Substitutions in a minibinder for hydroxyacylglutathione hydrolase

The target, hydroxyacylglutathione hydrolase from Alphaproteobacteria: MNSIAPRLEIEQFICRSDNYGVLIHDPQSALTASIDAPDAAAIEAALKRRGWTLDFIFTTHHHLDHVEGNEALKAKYGVSIIGPKAEETKIPGIDRTVKDGDEFTFGLFRVKVIATPGHTAGEVSYYLPDAKAVFTGDTLFALGCGRLFEGTPLTMFQSLQKLVALPGDTAVYCGHEYTESNARFALTIDPANSALKERAAEIARLRAADRMTLPSSIALEMATNPFLRWHDAGIRSRLGLQDAPDEAVFAEIRKRKDMF

The starting binder, an 85-residue miniprotein: NVELIIRMNRALKKLKEEMRKRGLRVWFGPIPIEDEDLDEYVEFEVEVFSDKGLVISMRAILEKNGEITFIYKKDGKEHTKKTKE

Backbone model:
């Protein structure tokens, strides 16, 4: 009897020091995609461990540590590379472009493209509602958000608002294992948050044991990530921004992280 | 029809491997069907790329009997080609 509900398999691993490699696999269709390509050799090793081939790459943005494996993987597996139209000229080997609001299908799974600029001008996130998973690249991290290399605080704030609108049980996969360092900063902003304190202690235990801290969830990030807690009265009071617009609270937190 | 989608994904993966040997890449995915005969067939978009960009864009229809019909335009005219999954 065939399953009616699709079940996505996800293989996550650390490479290049602190990048997350992420493979998604639909076992019923026998299709595999890589979310970004940080390290072709590490991705190939992960494919061998799972007995998978590689069909697609879904690129979030053009930074080298997300695309460096594109050409080698295309040469080895003949992958089709999909990425943001806004970064088309900067993504090696890109075949097909996507933009905000586009949808396509990976095996049995819908993929909804969400433009999430701020870290780069054209960055996208990939949302798979049928798997309750979102792949946020360098826009949203566990307990953090990306530095603003090609965007403004307002741009990133608006991008994060799109992500927090997703269902709370959506698993978050991001581009880097930054969670322990992000937790140290988060505690300077939101020190009275008991959920954050518990999370930070768990993260310390995981990292001491060399274990990954992702995936997270939208709900967990909303409860503990200071970059998503612009409404919080305690944070606002601590920053002296009780009456400020929400975007201004976000901008101050980003500024403090940049100087931390 | 989930079963037909799975069968077509697997058939098109075989096509992708054949095109790879010719230096070509293939993207494919199902298209929503508004036909009342949804259980009788599935329709996919299929795109073939070279290093110079898009070579051809096709629609592919798989019927329960295993027949696949490819539909594409060449010189402004619609063409079809039938094969087995």
């Amino acid at each position: 009897m065939n399953s009616i509900a699709p079940r996505l398999e996800i293989e996550q691993f650390i490479c290049r020091s602190d990048n997350y490699g992420v493979l998604i696999h639909d076992p019923q269709s026998a299709l595999t995609a890589s979310i970004d390509a940080p390290d072709a050799a590490a991705i190939e090793a992960a494919l061998k461990r799972r007995g998978w081939t590689l069909d697609f790459i879904f690129t979030t943005h053009h930074h080298l540590d997300h695309v460096e494996g594109n050409e080698a993987l295309k040469a080895k597996y003949g992958v089709s590379i999909i990425g943001p139209k806004a970064e088309e000229t900067k993504i090696p080997g890109i075949d097909r472009t996507v933009k905000d609001g586009d949808e396509f299908t990976f095996g049995l799974f819908r993929v909804k493209v969400i433009a999430t600029p701020g870290h780069t001008a054209g960055e996208v996130s990939y949302y798979l509602p049928d798997a309750k998973a979102v792949f946020t690249g360098d826009t949203l991290f566990a307990l953090g958000c990306g530095r603003l290399f090609e965007g403004t605080p307002l741009t990133m704030f608006q991008s994060l608002q799109k992500l927090v609108a997703l269902p709370g049980d959506t698993a978050v996969y991001c581009g880097h294992e930054y969670t322990e360092s992000n937790a140290r900063f988060a505690l300077t902003i939101d020190p009275a948050n008991s959920a954050l304190k518990e999370r930070a202690a768990e993260i310390a235990r995981l990292r001491a044991a060399d274990r990954m801290t992702l995936p997270s969830s939208i709900a967990l990030e909303m409860a503990t990530n200071p970059f998503l807690r612009w409404h919080d009265a305690g944070i606002r009071s601590r920053l002296g921004l009780q009456d400020a617009p929400d975007e201004a609270v976000f901008a101050e937190i980003r500024k403090r992280k940049d100087m931390f | 029809n989930v079963e037909l989608i799975i069968r077509m994904n697997r058939a098109l993966k075989k096509l992708k491997e054949e095109m790879r040997k010719r230096g070509l890449r293939v993207w494919f995915g199902p298209i929503p069907i508004e036909d009342e005969d949804l259980d009788e067939y599935v329709e996919f978009e299929v795109e073939v790329f070279s290093d110079k960009g898009l070579v051809i864009s096709m629609r592919a229809i798989l019927e329960k009997n295993g027949e696949i019909t490819f539909i594409y335009k060449k010189d402004g005219k619609e063409h079809t080609k039938k094969t087995k999954e």

The binder's first helix runs past target L108, the P27–A30 loop region and D55 toward G78. Its first strand makes a backbone hydrogen bond to target S80 and lies over L31, F56, I82 and F104, while its second faces target D95 and R96.

All structures and binding effects here come from computer prediction, not laboratory testing. Each mutant is made from the best binder so far, the incumbent, and compared with it.

What's the predicted binding verdict on N9F? Unfavorable: weaker binding. Binder N9, in the first helix, hydrogen-bonds to target S29 and rests against S29 and L31. Phenylalanine reaches further, to target G107 and L108, but cannot make that bond, and binder V2, I5 and I6 all lose touch with L108. The ring seems to displace useful contacts.

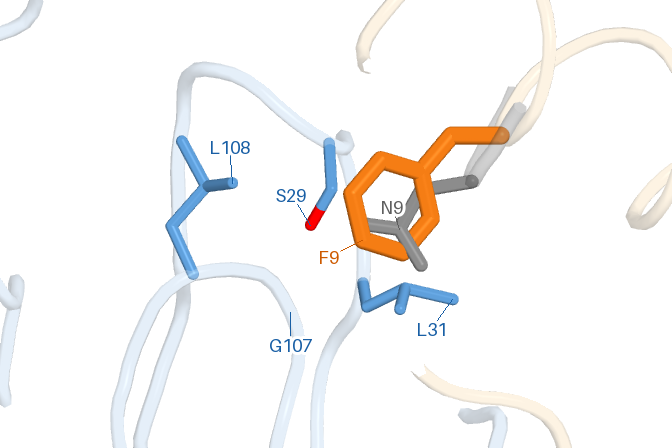
N9F beside target S29, L31, G107 and L108, with the old side chain in gray, the new one in orange and target residues in blue. Each close-up shows one of several predicted models, with close polar atoms joined by dashes; the text goes by what most predictions agree on, which may be fewer bonds.

Is this binder improved by I6K/G29I? It appears not; predicted binding worsens greatly. Binder I6, in the first helix, lies against target Q28 and L108, while G29, in the first strand, has no lasting contact. The mutant cannot be placed reliably on the target. A charge beside L108 or new bulk in the strand could be responsible, but the two cannot be separated.

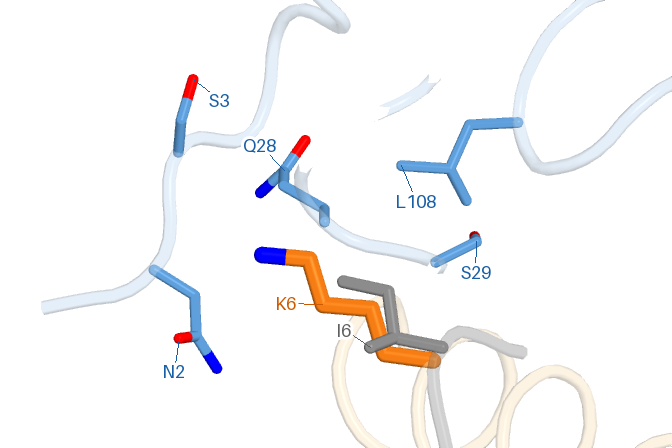
I6K near target Q28, S29 and L108, with the mutant laid onto the incumbent's pose.

Assuming the R25V mutant were built, would it beat the incumbent at binding? Probably not; it is expected to fall far short. Binder R25, in the first strand, forms a salt bridge with target D95 and leans on G78 and the similarly charged K74. With valine, no dependable binding arrangement emerges. A short, branched side chain may cover this surface poorly, though there are no mutant contacts to confirm it.

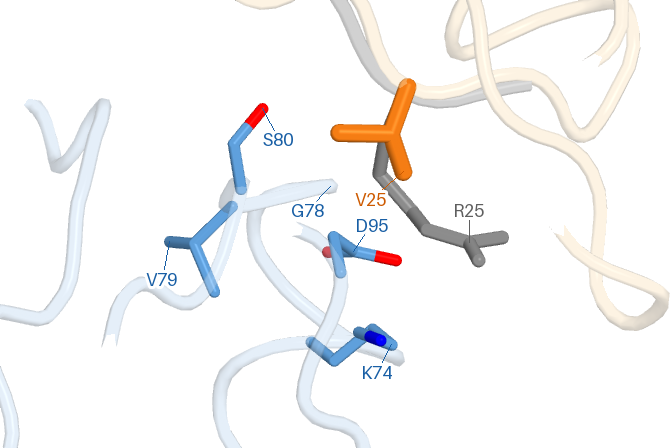
R25V near target K74, G78, S80 and D95, with the mutant laid onto the incumbent's pose.

What's the computed verdict on E45A? Indifferent: no real change. Binder E45, in the second strand, forms a salt bridge with target R96, and alanine gives up that contact. The bridge looks dispensable, perhaps because binder E47 also pairs with R96. The incumbent keeps its glutamate.

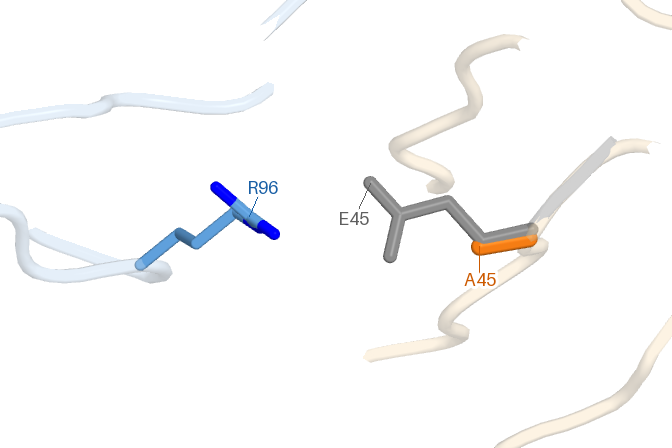
E45A beside target R96.

Does E3T improve the binder? It appears not; modelled binding worsens. Neither glutamate nor threonine at this early helix position holds a contact with the target. Further along, binder R10 and K13 stop resting against target S29 and L31, respectively, while binder F49 gains target R96. Threonine suits helices less well than glutamate, but the contacts offer no direct explanation.

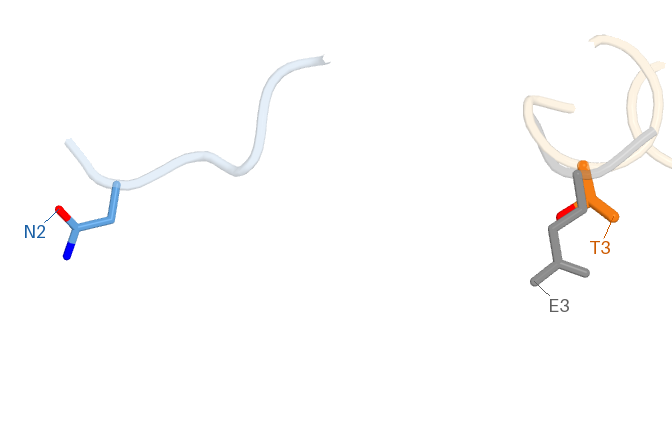
E3T with target N2.

If R20H were built, would it bind better than the incumbent? Most likely yes, according to the prediction. Binder R20, late in the first helix, hydrogen-bonds to the backbone of target K76 and lies against Y77 and G78. Histidine keeps all this and adds a bond to the A75 backbone. Binder F28 also gains target F56, and binder F49 gains R96. A compact polar ring plausibly suits the exposed backbone at this target helix's end. R20H joins the incumbent.

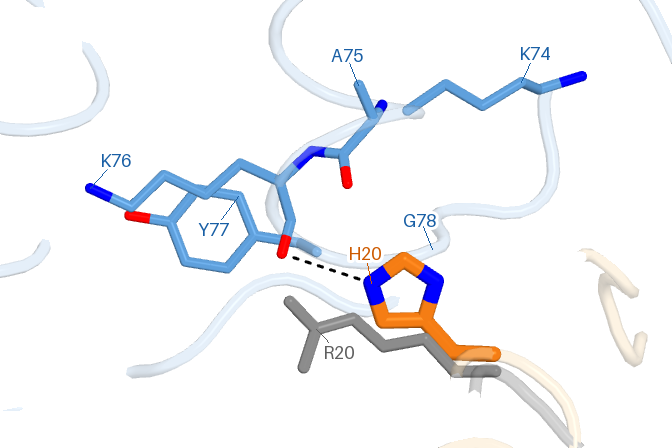
R20H beside target A75, K76, Y77 and G78.

What's the predicted verdict on K16H? Unfavorable: weaker binding. From the first helix, binder K16 hydrogen-bonds to target S80 and to the backbones of D55 and G78. Histidine keeps only its hold on G78. Lysine's long, flexible chain and charged tip seem better able to span these separate partners.

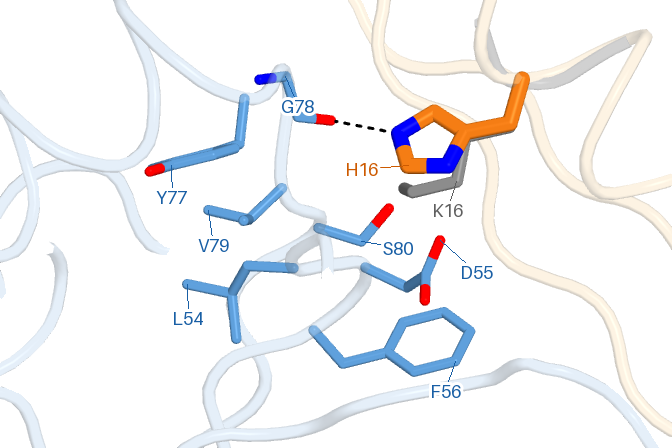
K16H among target D55, G78 and S80.

Is the binder improved by R25Q? It appears not; computed binding hardly changes. Glutamine at this strand position gives up the D95 salt bridge and the G78 contact, but avoids placing a positive charge beside K74, and touches target K74, V79 and S80. Binder K16 trades its bonds to the target's D55 and G78 backbones for a D55 salt bridge and a bond to the Y77 backbone. Gains and losses may cancel, and arginine stays for now.

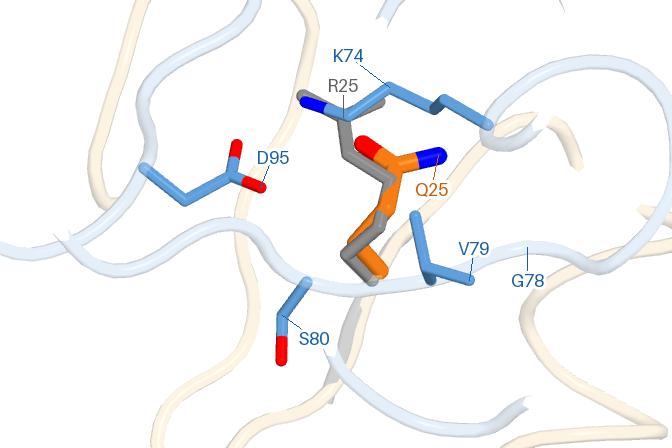
R25Q near target K74, V79, S80 and D95.

Would H20F/R25E, if built, beat the incumbent? Probably not; it is predicted to fall far short. Phenylalanine at binder position 20 lies against target K76, Y77 and G78 but cannot make histidine's backbone hydrogen bonds. Glutamate at 25 hydrogen-bonds to target S80, yet puts a negative charge near D95 where there was a salt bridge. Binder E17 also ends up near the acidic target D55. Lost bonds and repulsion are both plausible causes, and neither substitution can be blamed alone.

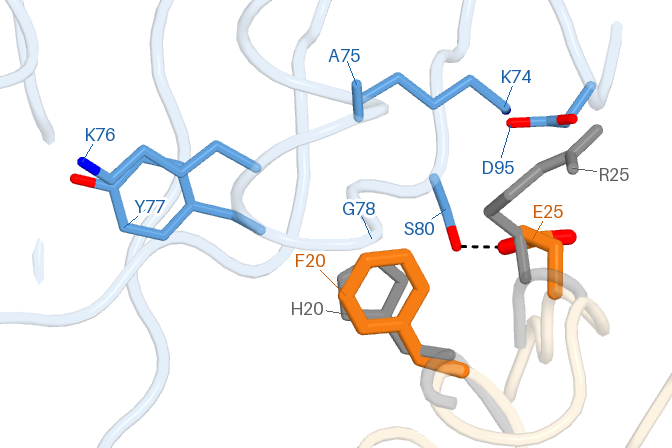
H20F/R25E near target A75, K76, Y77, G78, S80 and D95.

What's the modelled verdict on R10E/E47A? Very unfavorable: much weaker binding. Binder R10, in the first helix, hydrogen-bonds to the backbones of target P27 and Q28, and E47, in the second strand, pairs with target R96. The mutant finds no convincing position on the target. Glutamate cannot donate hydrogen bonds to backbone carbonyls as arginine can, and alanine cannot form a salt bridge, so either loss may matter.

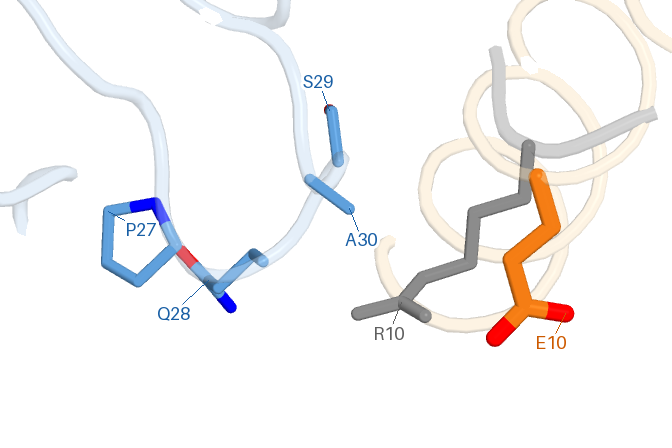
R10E near target P27, Q28 and S29, with the mutant laid onto the incumbent's pose.

Does R25H improve the binder? It appears not; predicted binding stays about level. Histidine lies along target K74, G78, V79 and S80 without the D95 salt bridge, and binder K16 rearranges just as it does with R25Q. This again suggests that the bridge is optional when a largely neutral side chain covers the surface. The incumbent is unchanged.

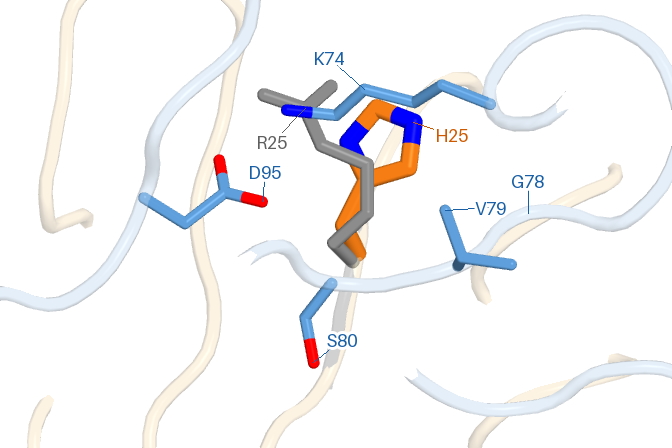
R25H against target K74, G78, V79 and S80.

Assuming R25F/P30L were built, would it beat the incumbent? Most likely yes; its computed binding is stronger. Both positions are in the first strand. Phenylalanine rests on target K74 and G78, shedding both the charge conflict with K74 and the D95 bridge. Leucine keeps proline's contact with target T105 and adds a backbone hydrogen bond to it, plausibly because it has the amide hydrogen that proline lacks. Binder N9 gains target G107, while binder H20 loses its bond to K76. The credit belongs to the pair, and both are carried forward.

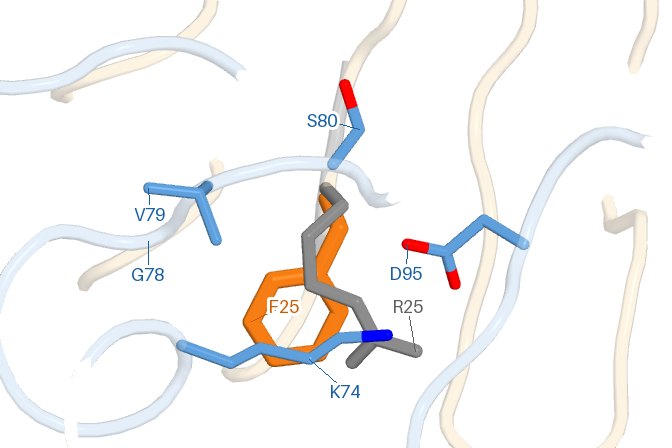
R25F near target K74, G78 and D95.

What's the predicted verdict on W27D? Very unfavorable: much weaker binding. Binder W27, in the first strand, lies across target F56, I82, R96 and F104. Aspartate forms a hydrogen bond to target S80 and a salt bridge with R96, but leaves the hydrophobic patch uncovered, and binder E45 and E47 lose their own bridges to R96. The new polar contacts appear to be a poor exchange for the large ring.

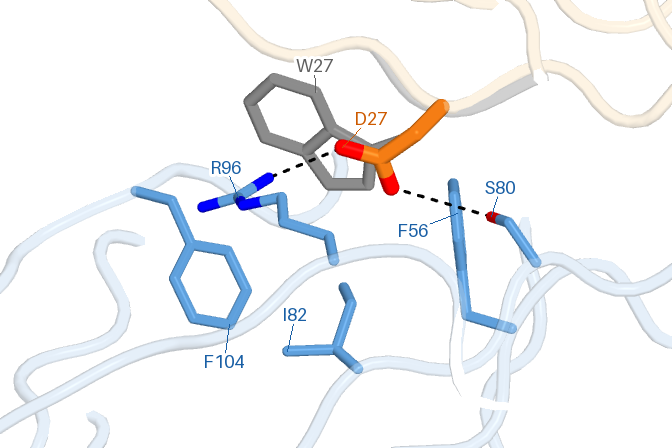
W27D among target F56, S80, I82, R96 and F104.

Is the binder improved by R10N/W27Y? It appears not; modelled binding worsens. Tyrosine keeps tryptophan's partners and adds a hydrogen bond to the backbone of target T105. The shorter asparagine loses arginine's bonds to target P27 and Q28 and only grazes S29. Along the helix, binder I6, N9 and K13 lose target L108, G107 and A30, respectively. The contacts point toward position 10, though neither substitution is tested alone.

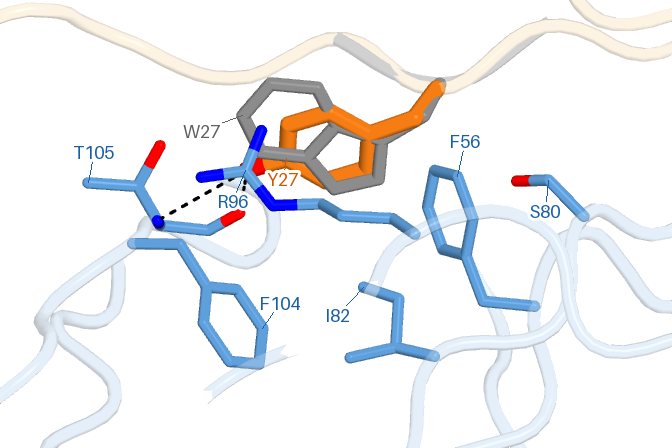
W27Y among target F56, I82, R96, F104 and T105.

If F25Y/L30F were built, would it beat the incumbent? Probably not; they are expected to be about even. Tyrosine keeps target K74 and G78 and adds S80. Phenylalanine at binder position 30 keeps the contact and backbone bond with target T105 and also reaches L108. The strand seems to tolerate these larger side chains without profiting from them, so F25 and L30 stay.

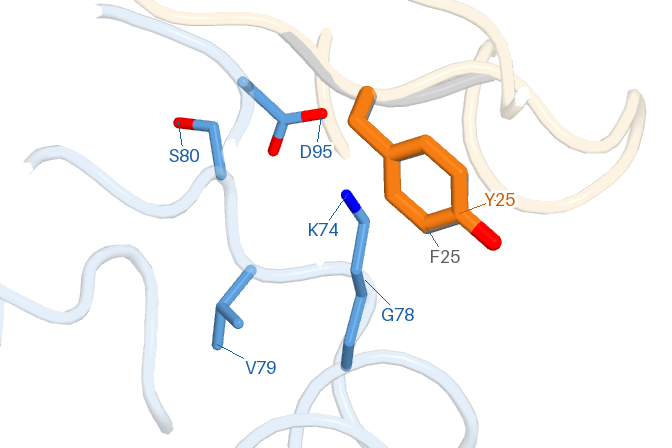
F25Y beside target K74, G78 and S80.

What's the computed verdict on F28M? Indifferent: no real change. Binder F28, in the first strand, sits against target L31 and F56, and methionine touches the same residues. Binder N9 loses its hydrogen bond to target S29 and its contact with G107, with no evident net cost. Hydrophobic bulk seems sufficient at position 28, and the incumbent keeps phenylalanine.

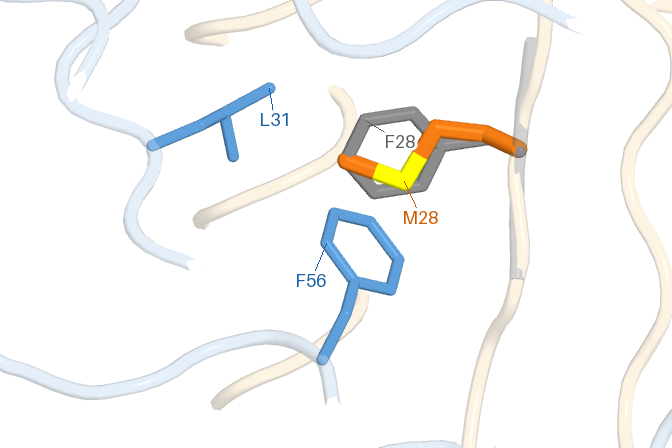
F28M against target L31 and F56.

The best design overall carries R20H/R25F/P30L, has a confidently modelled interface and is predicted to bind far better than the start: NVELIIRMNRALKKLKEEMHKRGLFVWFGLIPIEDEDLDEYVEFEVEVFSDKGLVISMRAILEKNGEITFIYKKDGKEHTKKTKE

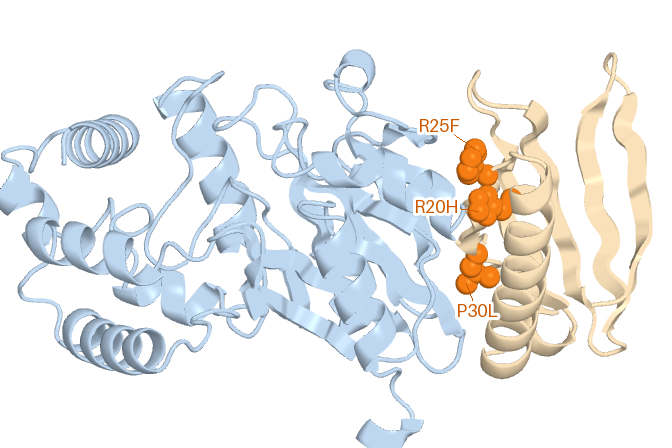
The final complex, with the target in pale blue, the binder in pale orange and the side chains that differ from the start as orange spheres.

For this target, the predictions favor a hydrophobic strand beside a helix rich in hydrogen-bond donors. On the binder's strand, they favor a large aromatic at 27 over target F56, I82 and F104, and phenylalanine or methionine at 28 against L31 and F56. The best combination has an aromatic at 25 against target K74 and G78, together with leucine or phenylalanine at 30, whose backbone can bond to T105.

On the binder's helix, the favored pattern is aliphatic residues at 2, 5 and 6 against target L108, and asparagine at 9 beside S29. The long, basic R10, K13 and K16 reach the target's backbone and D55, and histidine at 20 meets the helix end at target A75. The salt bridges from binder positions 25 and 45 appear optional.

The predictions argue against aspartate at 27, valine at 25, phenylalanine at 9, histidine at 16 and threonine at 3. Less certainly, because these changes come only in pairs, they also discourage shortening R10, placing an acid near target D95 and removing the hydrogen-bonding group at binder position 20.